The starting design is an antibody Fv, a heavy and a light variable domain, set against D-lactate dehydrogenase from Chryseobacterium. All structures and binding changes here are computed predictions, not observations. Residues are numbered sequentially along each chain.

Target sequence: MKVIIYNINQEDKKLLALANRKKHKITIITSPLDETTVYFADSKDVVILTDHISPEIIELLSSLNIKYLLFDSDELSPAETSLIKNKGFTFIQIKNSDQKPKAFQIIDILDEWEKSDKDHSERK

Starting design: VH: EVQLLESGGGVVQPGGSLRLSCAASGFTFRRFTMNWVRQAPGRGLEWVSAIGVLGTKTYYADSVKGRFTISRDNSKNTLYLQMNSLRAEDTAVYYCAKLSPAEDGDELYPILDYWGQGTLVTVSS VL: DIVMTQSPLSLPVTPGEPASISCRSSQSLLANDGNNYLDWYLQKPGQSPQLLIYLASYRFSGVPDRFSGSGSGTDFTLKISRVEAEDVGVYYCMQRFRTPHTFGQGTRLEIK

Predicted structure:
Amino acid sequence: MKVIIYNINQEDKKLLALANRKKHKITIITSPLDETTVYFADSKDVVILTDHISPEIIELLSSLNIKYLLFDSDELSPAETSLIKNKGFTFIQIKNSDQKPKAFQIIDILDEWEKSDKDHSERK
Amino acid sequence: EVQLLESGGGVVQPGGSLRLSCAASGFTFRRFTMNWVRQAPGRGLEWVSAIGVLGTKTYYADSVKGRFTISRDNSKNTLYLQMNSLRAEDTAVYYCAKLSPAEDGDELYPILDYWGQGTLVTVSS
Amino acid sequence: DIVMTQSPLSLPVTPGEPASISCRSSQSLLANDGNNYLDWYLQKPGQSPQLLIYLASYRFSGVPDRFSGSGSGTDFTLKISRVEAEDVGVYYCMQRFRTPHTFGQGTRLEIK
Repeated sequence: MKVIIYNINQEDKKLLALANRKKHKITIITSPLDETTVYFADSKDVVILTDHISPEIIELLSSLNIKYLLFDSDELSPAETSLIKNKGFTFIQIKNSDQKPKAFQIIDILDEWEKSDKDHSERK
Repeated sequence: EVQLLESGGGVVQPGGSLRLSCAASGFTFRRFTMNWVRQAPGRGLEWVSAIGVLGTKTYYADSVKGRFTISRDNSKNTLYLQMNSLRAEDTAVYYCAKLSPAEDGDELYPILDYWGQGTLVTVSS
Repeated sequence: DIVMTQSPLSLPVTPGEPASISCRSSQSLLANDGNNYLDWYLQKPGQSPQLLIYLASYRFSGVPDRFSGSGSGTDFTLKISRVEAEDVGVYYCMQRFRTPHTFGQGTRLEIK
């Protein structure tokens, strides 16, 4: 899958590269997701972010045919969750776990979403 | 091809006002953050202002804050700079510049890749 | 504001010789992502500025490999391995670490 990740630090970049093993096309931008950077997500399948997202940015993302959002951030508010669902995104929020590093959890989710997309496409 | 054409420069007295325009073509204007950068005659470059794609997030150099207002009209593919309370030190060539992603392997970075030819503002009594 | 200081301000060179331009920032430009938020521009006579190097060391597309950038934190260097006639102009460093973004005062490179 084509993935863009906003606001990532150097250590997380390294861990994610190890977990991914060149499986997904992961593009990294170290700036936050906002109106100055939102269109860097053009042509991507998945957006990964570590911060809350404004209604305006959700609207802009929906115009880019992004299917998946992955949140490595604080708990989403009910208002945020409702808006994201209403725009038709499939989304998940990662939480800290002693059992598996976030980088590996991210790759597991990407693998699951990719399998789901291939199964759906092949039913024709 | 990307084209940026500044206009609206001229001679104005101290304390006066002027509005600069930058007409954009060859790219989807509404998708890019835009910047103003100026250069006083015989002097170096000074970043002035930036505006996000929605026109709501704006940034200014301290030297112009409170006097200059950046705006954009995405329906006209045009960037604006309203300059009020002009001073002699505002005399410069004003460039508009496009902020674009640069790719290096798997990383994207914003850069100022295209600049207009500039418009001259002279503040003189 | 982050102050950017370039040296030298004037750099006369003989074609084919190397050139080196220094840029120093008043604050570290090294971000948590491990990158230094410093770009290098060239303004040729009568032209608008053009990007040469971004993030201290990455060459922009179409820039000849005789240009290289290095440095970290507060001290940065642009090098030209062999100066050519078309390299004449004013070189600027620019920090993008924090708004307001700021430029160095420029280094004028001239052919002897």

Heavy CDR-H2, from V53 to K57, wraps target E35 in hydrogen bonds, while heavy R31 in CDR-H1 rests on target Y39 and forms a salt bridge with D42. CDR-H3 pairs its backbone with the target strand at I28, packs against F40 and reaches K13. Light CDR-L1 meets target Q10, K13 and T30. This design is the first running best.

Does heavy T33->I cost us anything in binding to the target?

Yes, a great deal of predicted binding is lost. In CDR-H1, T33 packs against target T36, but with isoleucine the model cannot place the antibody reliably. The larger side chain may not fit, and the candidate is dropped.

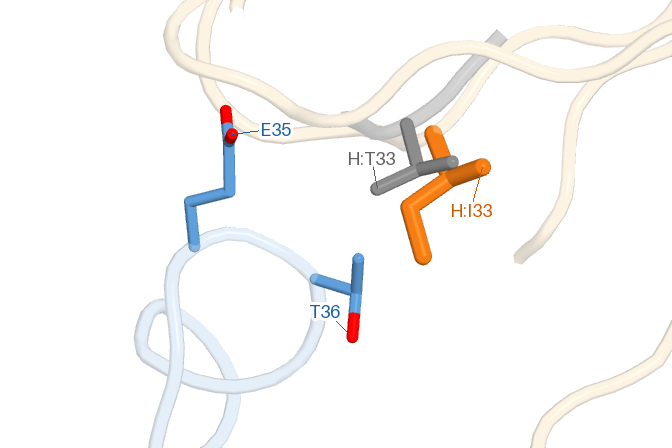
Heavy T33->I near target E35 and T36, with the old side chain gray, the new one orange and target residues blue. The close-ups each come from a single predicted structure, whose polar contacts are dashed; the text follows the consensus of the predictions, so the two can differ.

Imagine a candidate that differs from the running best only by heavy T33->V. How would its affinity compare?

Predicted affinity is comparable. Valine has nearly threonine's shape and keeps the contact with target T36, suggesting that size matters more here than the hydroxyl. The running best stays.

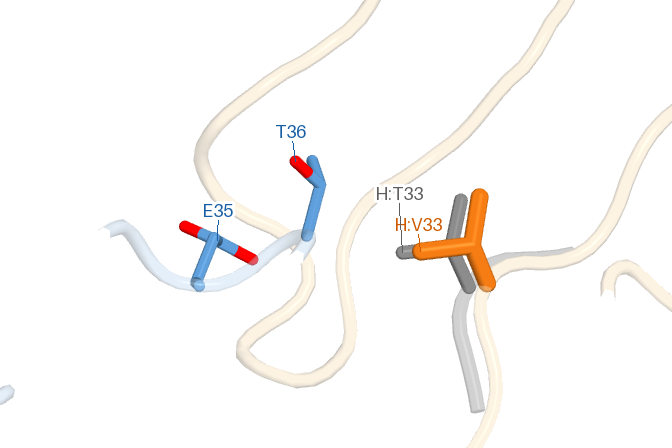
Heavy T33->V beside target E35 and T36.

In the model, do heavy G52->N, L54->Y, G55->M and Y109->W tighten or loosen the complex?

They loosen it greatly, leaving no dependable pose. Beforehand, L54 and G55 hydrogen-bond to target E35 through their backbones, and L54 also packs against E56 and L60. G52 and CDR-H3's Y109 only graze the target. Added bulk may distort CDR-H2, but no one mutation can be blamed, and none is kept.

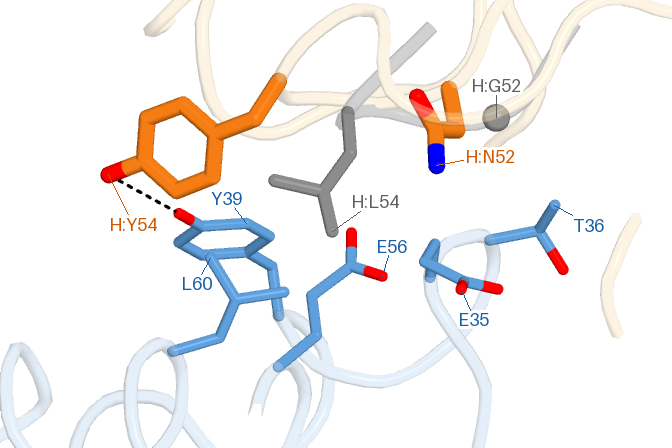
Heavy L54->Y and G52->N with target E35, T36, Y39, E56 and L60.

Can you tell me whether binding gets worse or better with heavy T56->R and Y109->G?

Much worse, the model predicts, and no reliable complex emerges. T56 hydrogen-bonds to target E35, and a long arginine may be unable to replace it despite the favorable charge. Glycine also removes the ring that brushes target T30, so the cause is uncertain. Both are discarded.

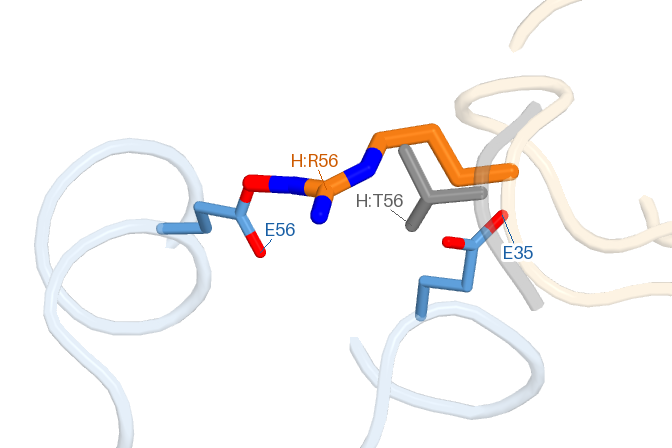
Heavy T56->R near target E35 and E56.

Do heavy G52->Q and D106->E cost us any binding?

No, predicted binding holds. Q52 packs against target E35, and both it and heavy T33 gain hydrogen bonds to target T36. However, heavy G55, T56 and K57 lose theirs to E35, perhaps cancelling the gain. E106 keeps the backbone pairing with target I28. The running best is unchanged.

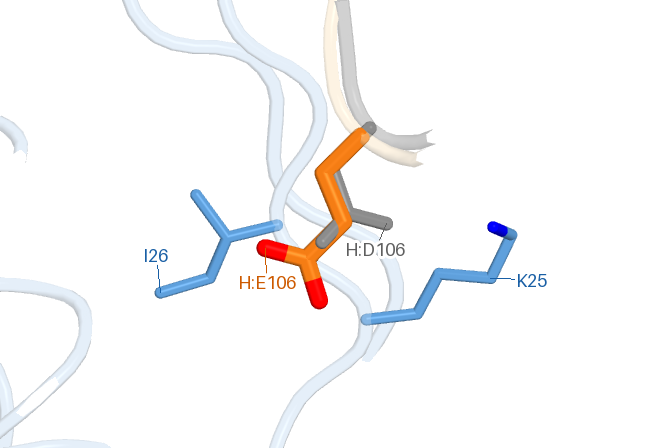
Heavy D106->E near target K25 and I26.

Imagine the running best with heavy R31->W and T33->I. How would its affinity compare?

Predicted affinity is far lower, with no trustworthy pose. Tryptophan cannot reproduce R31's salt bridge to target D42. Yet isoleucine at 33 is already damaging alone, so this discarded candidate says little about position 31.

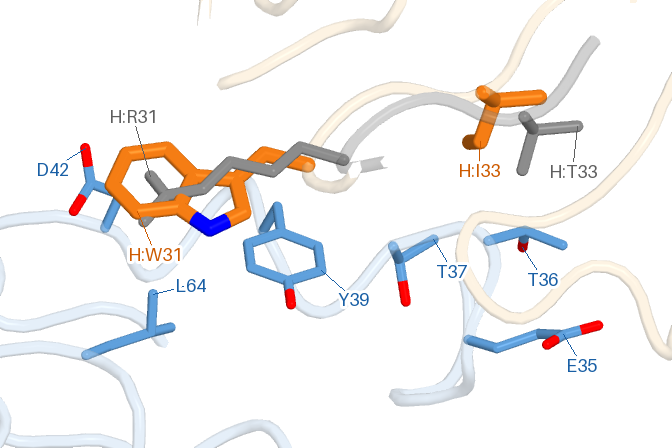
Heavy R31->W and T33->I near target T36, Y39 and D42.

Do heavy R31->I and L54->V tighten or loosen the modelled complex?

They loosen it sharply, and the pose becomes uncertain. Isoleucine removes the charge facing target D42, while valine shortens the side chain that reaches target E56 and L60. Either loss could matter, and neither mutation is kept.

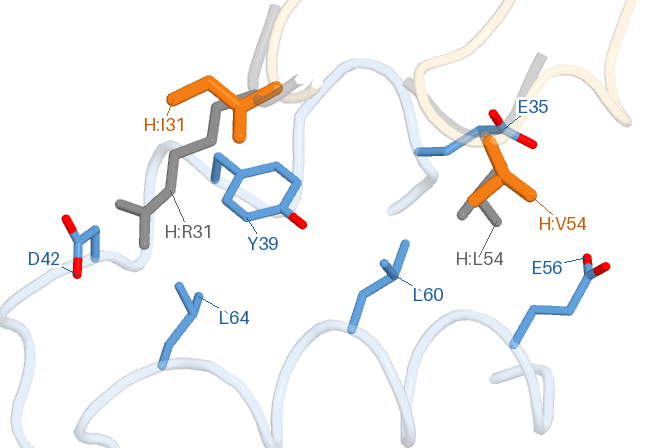
Heavy L54->V and R31->I with target Y39, D42, E56 and L60.

Is binding worse or better with heavy K57->R and S100->V plus light D33->W and Y37->F?

Far worse, by prediction, with no convincing pose. Light D33 and Y37 both hydrogen-bond to target T30, and their replacements lack the oxygens for it. Arginine preserves the charge that heavy K57 offers target D34, and heavy S100 only skims target F40. The light mutations are plausible but unproven culprits, and all four are dropped.

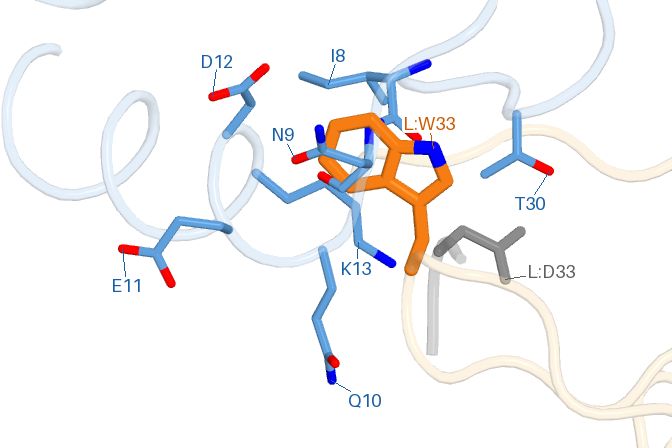
Light D33->W, laid onto the earlier design's pose, near target Q10, K13 and T30.

Does light Y37->H cost us anything in binding?

No, it gains predicted binding. In CDR-L1, tyrosine hydrogen-bonds to target T30, whereas the smaller histidine makes only glancing contact in this model. The contacts therefore do not explain the gain. This candidate becomes the running best.

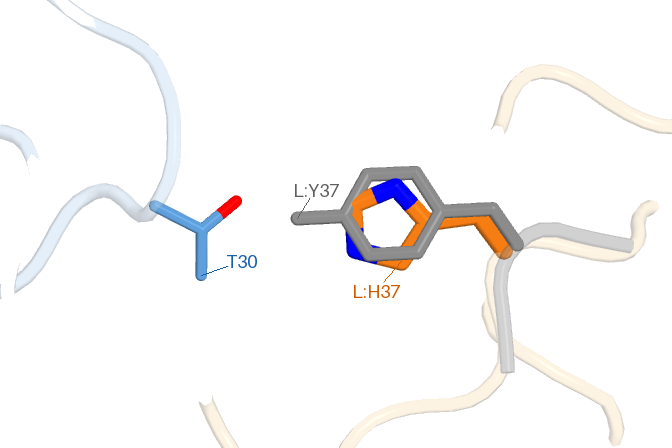
Light Y37->H beside target T30.

Imagine changing only light N32->R in the running best. How would affinity compare?

It is predicted to be roughly unchanged. Arginine retains the backbone hydrogen bond to target Q10, packs against N9 and reaches the backbone of N7. These extra contacts bring no clear benefit, so the running best stays.

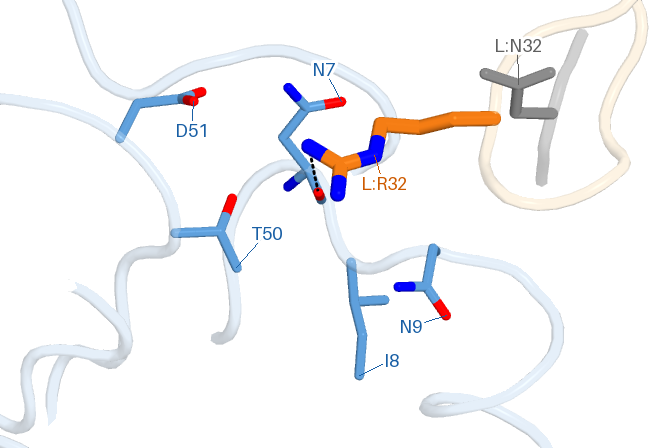
Light N32->R near target N7, N9, T50 and D51.

In the model, do heavy T33->A and light N32->R together tighten or loosen the complex?

They tighten it. In the running best, heavy T33 only grazes target E35 and T36, but alanine packs against T36. Light R32 shows just the existing backbone bond to target Q10. Since arginine alone is neutral, the gain probably comes from alanine or the pairing, perhaps because a smaller side chain seats more easily. Both are carried forward.

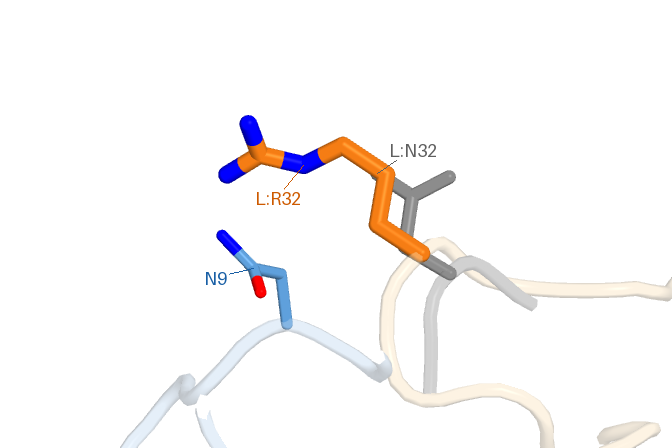
Light N32->R beside target N9.

Can you tell me how binding fares with heavy R30->S, T56->R and Y109->P plus light H37->Y?

It is predicted to be much worse, with no settled pose. Heavy T56's hydrogen bonding to target E35 is disturbed again, proline may strain CDR-H3, and tyrosine undoes an earlier gain near target T30. Heavy R30 has only marginal contact with target Y39. These effects cannot be separated, and the candidate is dropped.

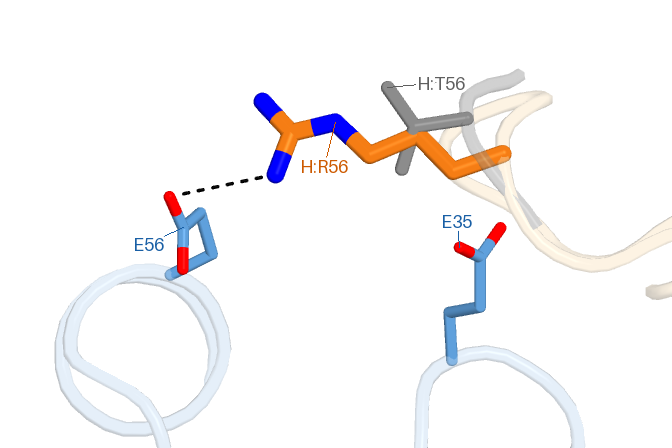
Heavy T56->R with target E35 and E56.

Do heavy K57->L, E103->Q and D106->T plus light L30->V cost us any binding?

No, predicted binding improves. Heavy L57 keeps lysine's backbone bond and packing with target E35 and adds packing against D34. Heavy E103 only brushes target K44, whereas Q103 hydrogen-bonds to T27. Heavy T106 preserves the backbone pairing with target I28, and light position 30 has no lasting contact either way.

Elsewhere, light R32 gains a hydrogen bond to target T50, and light D33 gains packing and a salt bridge with K13. No single mutation can take the credit, and all four enter the running best.

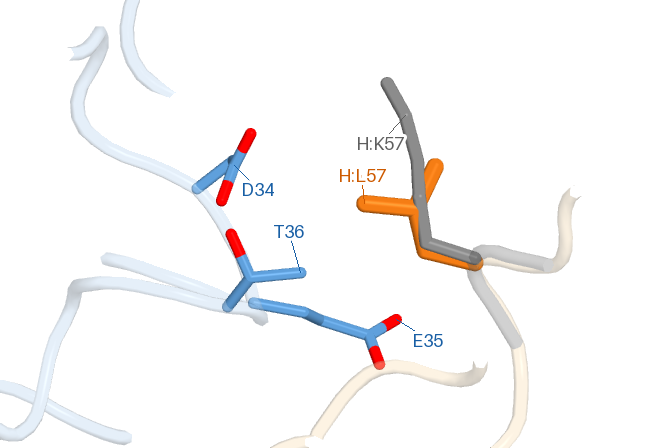
Heavy K57->L against target D34, E35 and T36.

Imagine a candidate differing only by light F97->L. How would its affinity compare?

Predicted affinity is about the same. Neither side chain at this CDR-L3 position makes steady contact with the target, though light R32 picks up packing against target N7. The mutation is not kept.

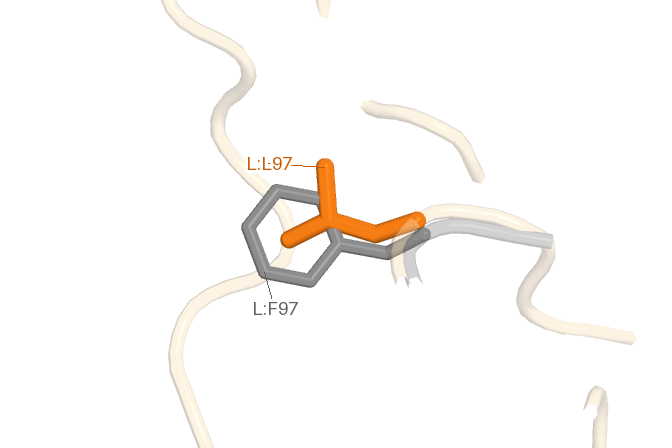
Light F97->L, with no target residue close enough to draw.

Do heavy A33->M, G55->D and P110->G plus light D33->M tighten or loosen the modelled complex?

They loosen it severely, and no credible pose remains. Heavy M33 adds bulk by target T36, and heavy D55 puts a negative charge beside target E35. Glycine removes the proline ring packed against target S31 and F40, while light M33 forfeits the salt bridge to target K13. Any of these could contribute, and all are discarded.

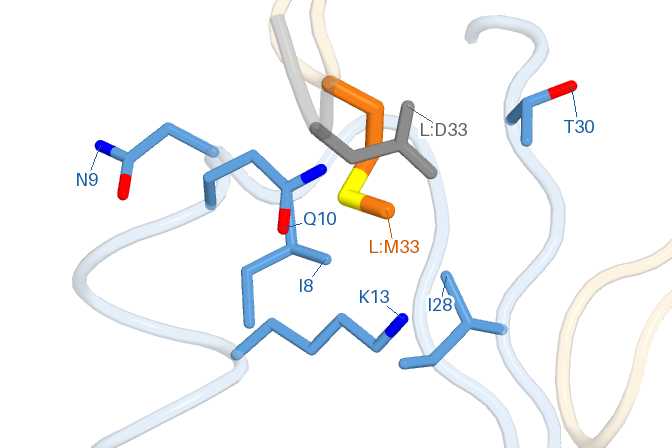
Light D33->M near target I8, K13 and T30.

Is binding worse or better with heavy E107->D and Y109->G?

Most likely neither, according to the model. The shorter D107 still forms the salt bridge with target K13, and G109 gives up only a faint touch on T30. Nearby, heavy Q103 and light R32 gain packing, while some hydrogen bonds to target T30 and K13 disappear. Tolerance of G109 here casts suspicion on heavy T56->R in their earlier pairing, although the background differs. The running best stays.

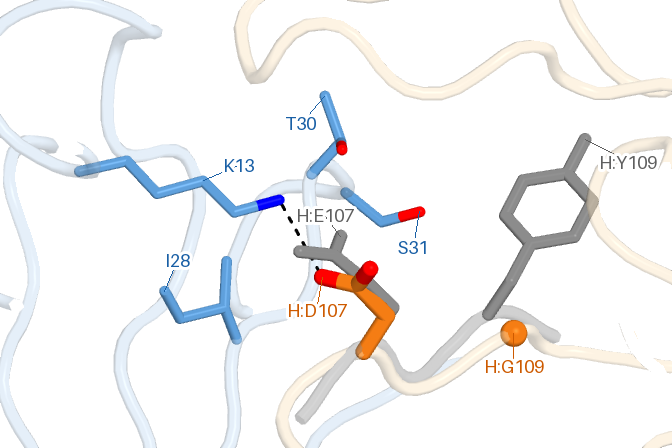
Heavy E107->D and Y109->G near target K13, I28, T30 and S31.

Do light H37->M and F97->L cost us anything in binding?

No, predicted binding holds. In the running best, H37 packs against target T30 and hydrogen-bonds to its side chain and backbone. Methionine keeps only the packing, and L97 stays clear of the target. Light D33 gains a hydrogen bond to T30 but loses some contact with K13, and heavy P110 gains packing on target I29. These shifts may balance, and neither mutation is kept.

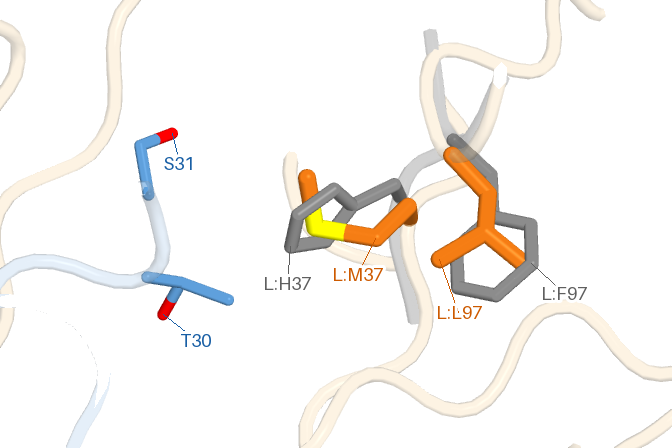
Light H37->M and F97->L, with target T30 and S31.

Which design comes out best overall?

It carries heavy T33->A, K57->L, E103->Q and D106->T with light L30->V, N32->R and Y37->H. It is predicted to bind far better than the start, with a confidently modelled interface.

Final design: VH: EVQLLESGGGVVQPGGSLRLSCAASGFTFRRFAMNWVRQAPGRGLEWVSAIGVLGTLTYYADSVKGRFTISRDNSKNTLYLQMNSLRAEDTAVYYCAKLSPAQDGTELYPILDYWGQGTLVTVSS VL: DIVMTQSPLSLPVTPGEPASISCRSSQSLVARDGNNHLDWYLQKPGQSPQLLIYLASYRFSGVPDRFSGSGSGTDFTLKISRVEAEDVGVYYCMQRFRTPHTFGQGTRLEIK

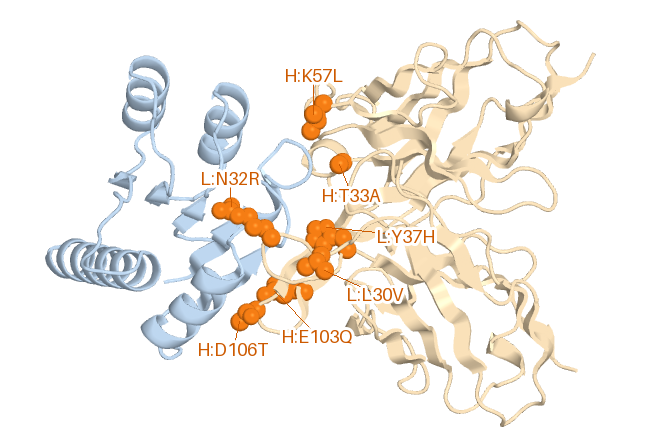
The whole final complex, with the target pale blue, the binder pale orange and side chains that differ from the start as orange spheres.

What does this target want from a binder?

The predictions favor a CDR-H2 that surrounds target E35 with backbone hydrogen bonds, with heavy V53 and L54 supplying hydrophobic packing and T56 a hydroxyl. Heavy 57 need not be charged. Heavy 33, facing target T36, does best small: alanine appears in the best design, and threonine and valine are interchangeable.

Along the target strand, the best design pairs the backbones of heavy 106 and L108 with I28, so the side chain at 106 can vary. Heavy P101, L108 and P110 cover target F40 with nonpolar surface. Heavy R31 complements target D42, while acidic residues at heavy 107 and light 33 complement K13. At light 37, facing target T30, histidine is favored over tyrosine, and methionine appears to do about as well.

The predictions argue against isoleucine at heavy 33, and probably other bulky residues there. They also caution against arginine at heavy 56, replacing heavy R31, L54 or G55, and hydrophobic residues at light 33, though that evidence comes only from combined mutations.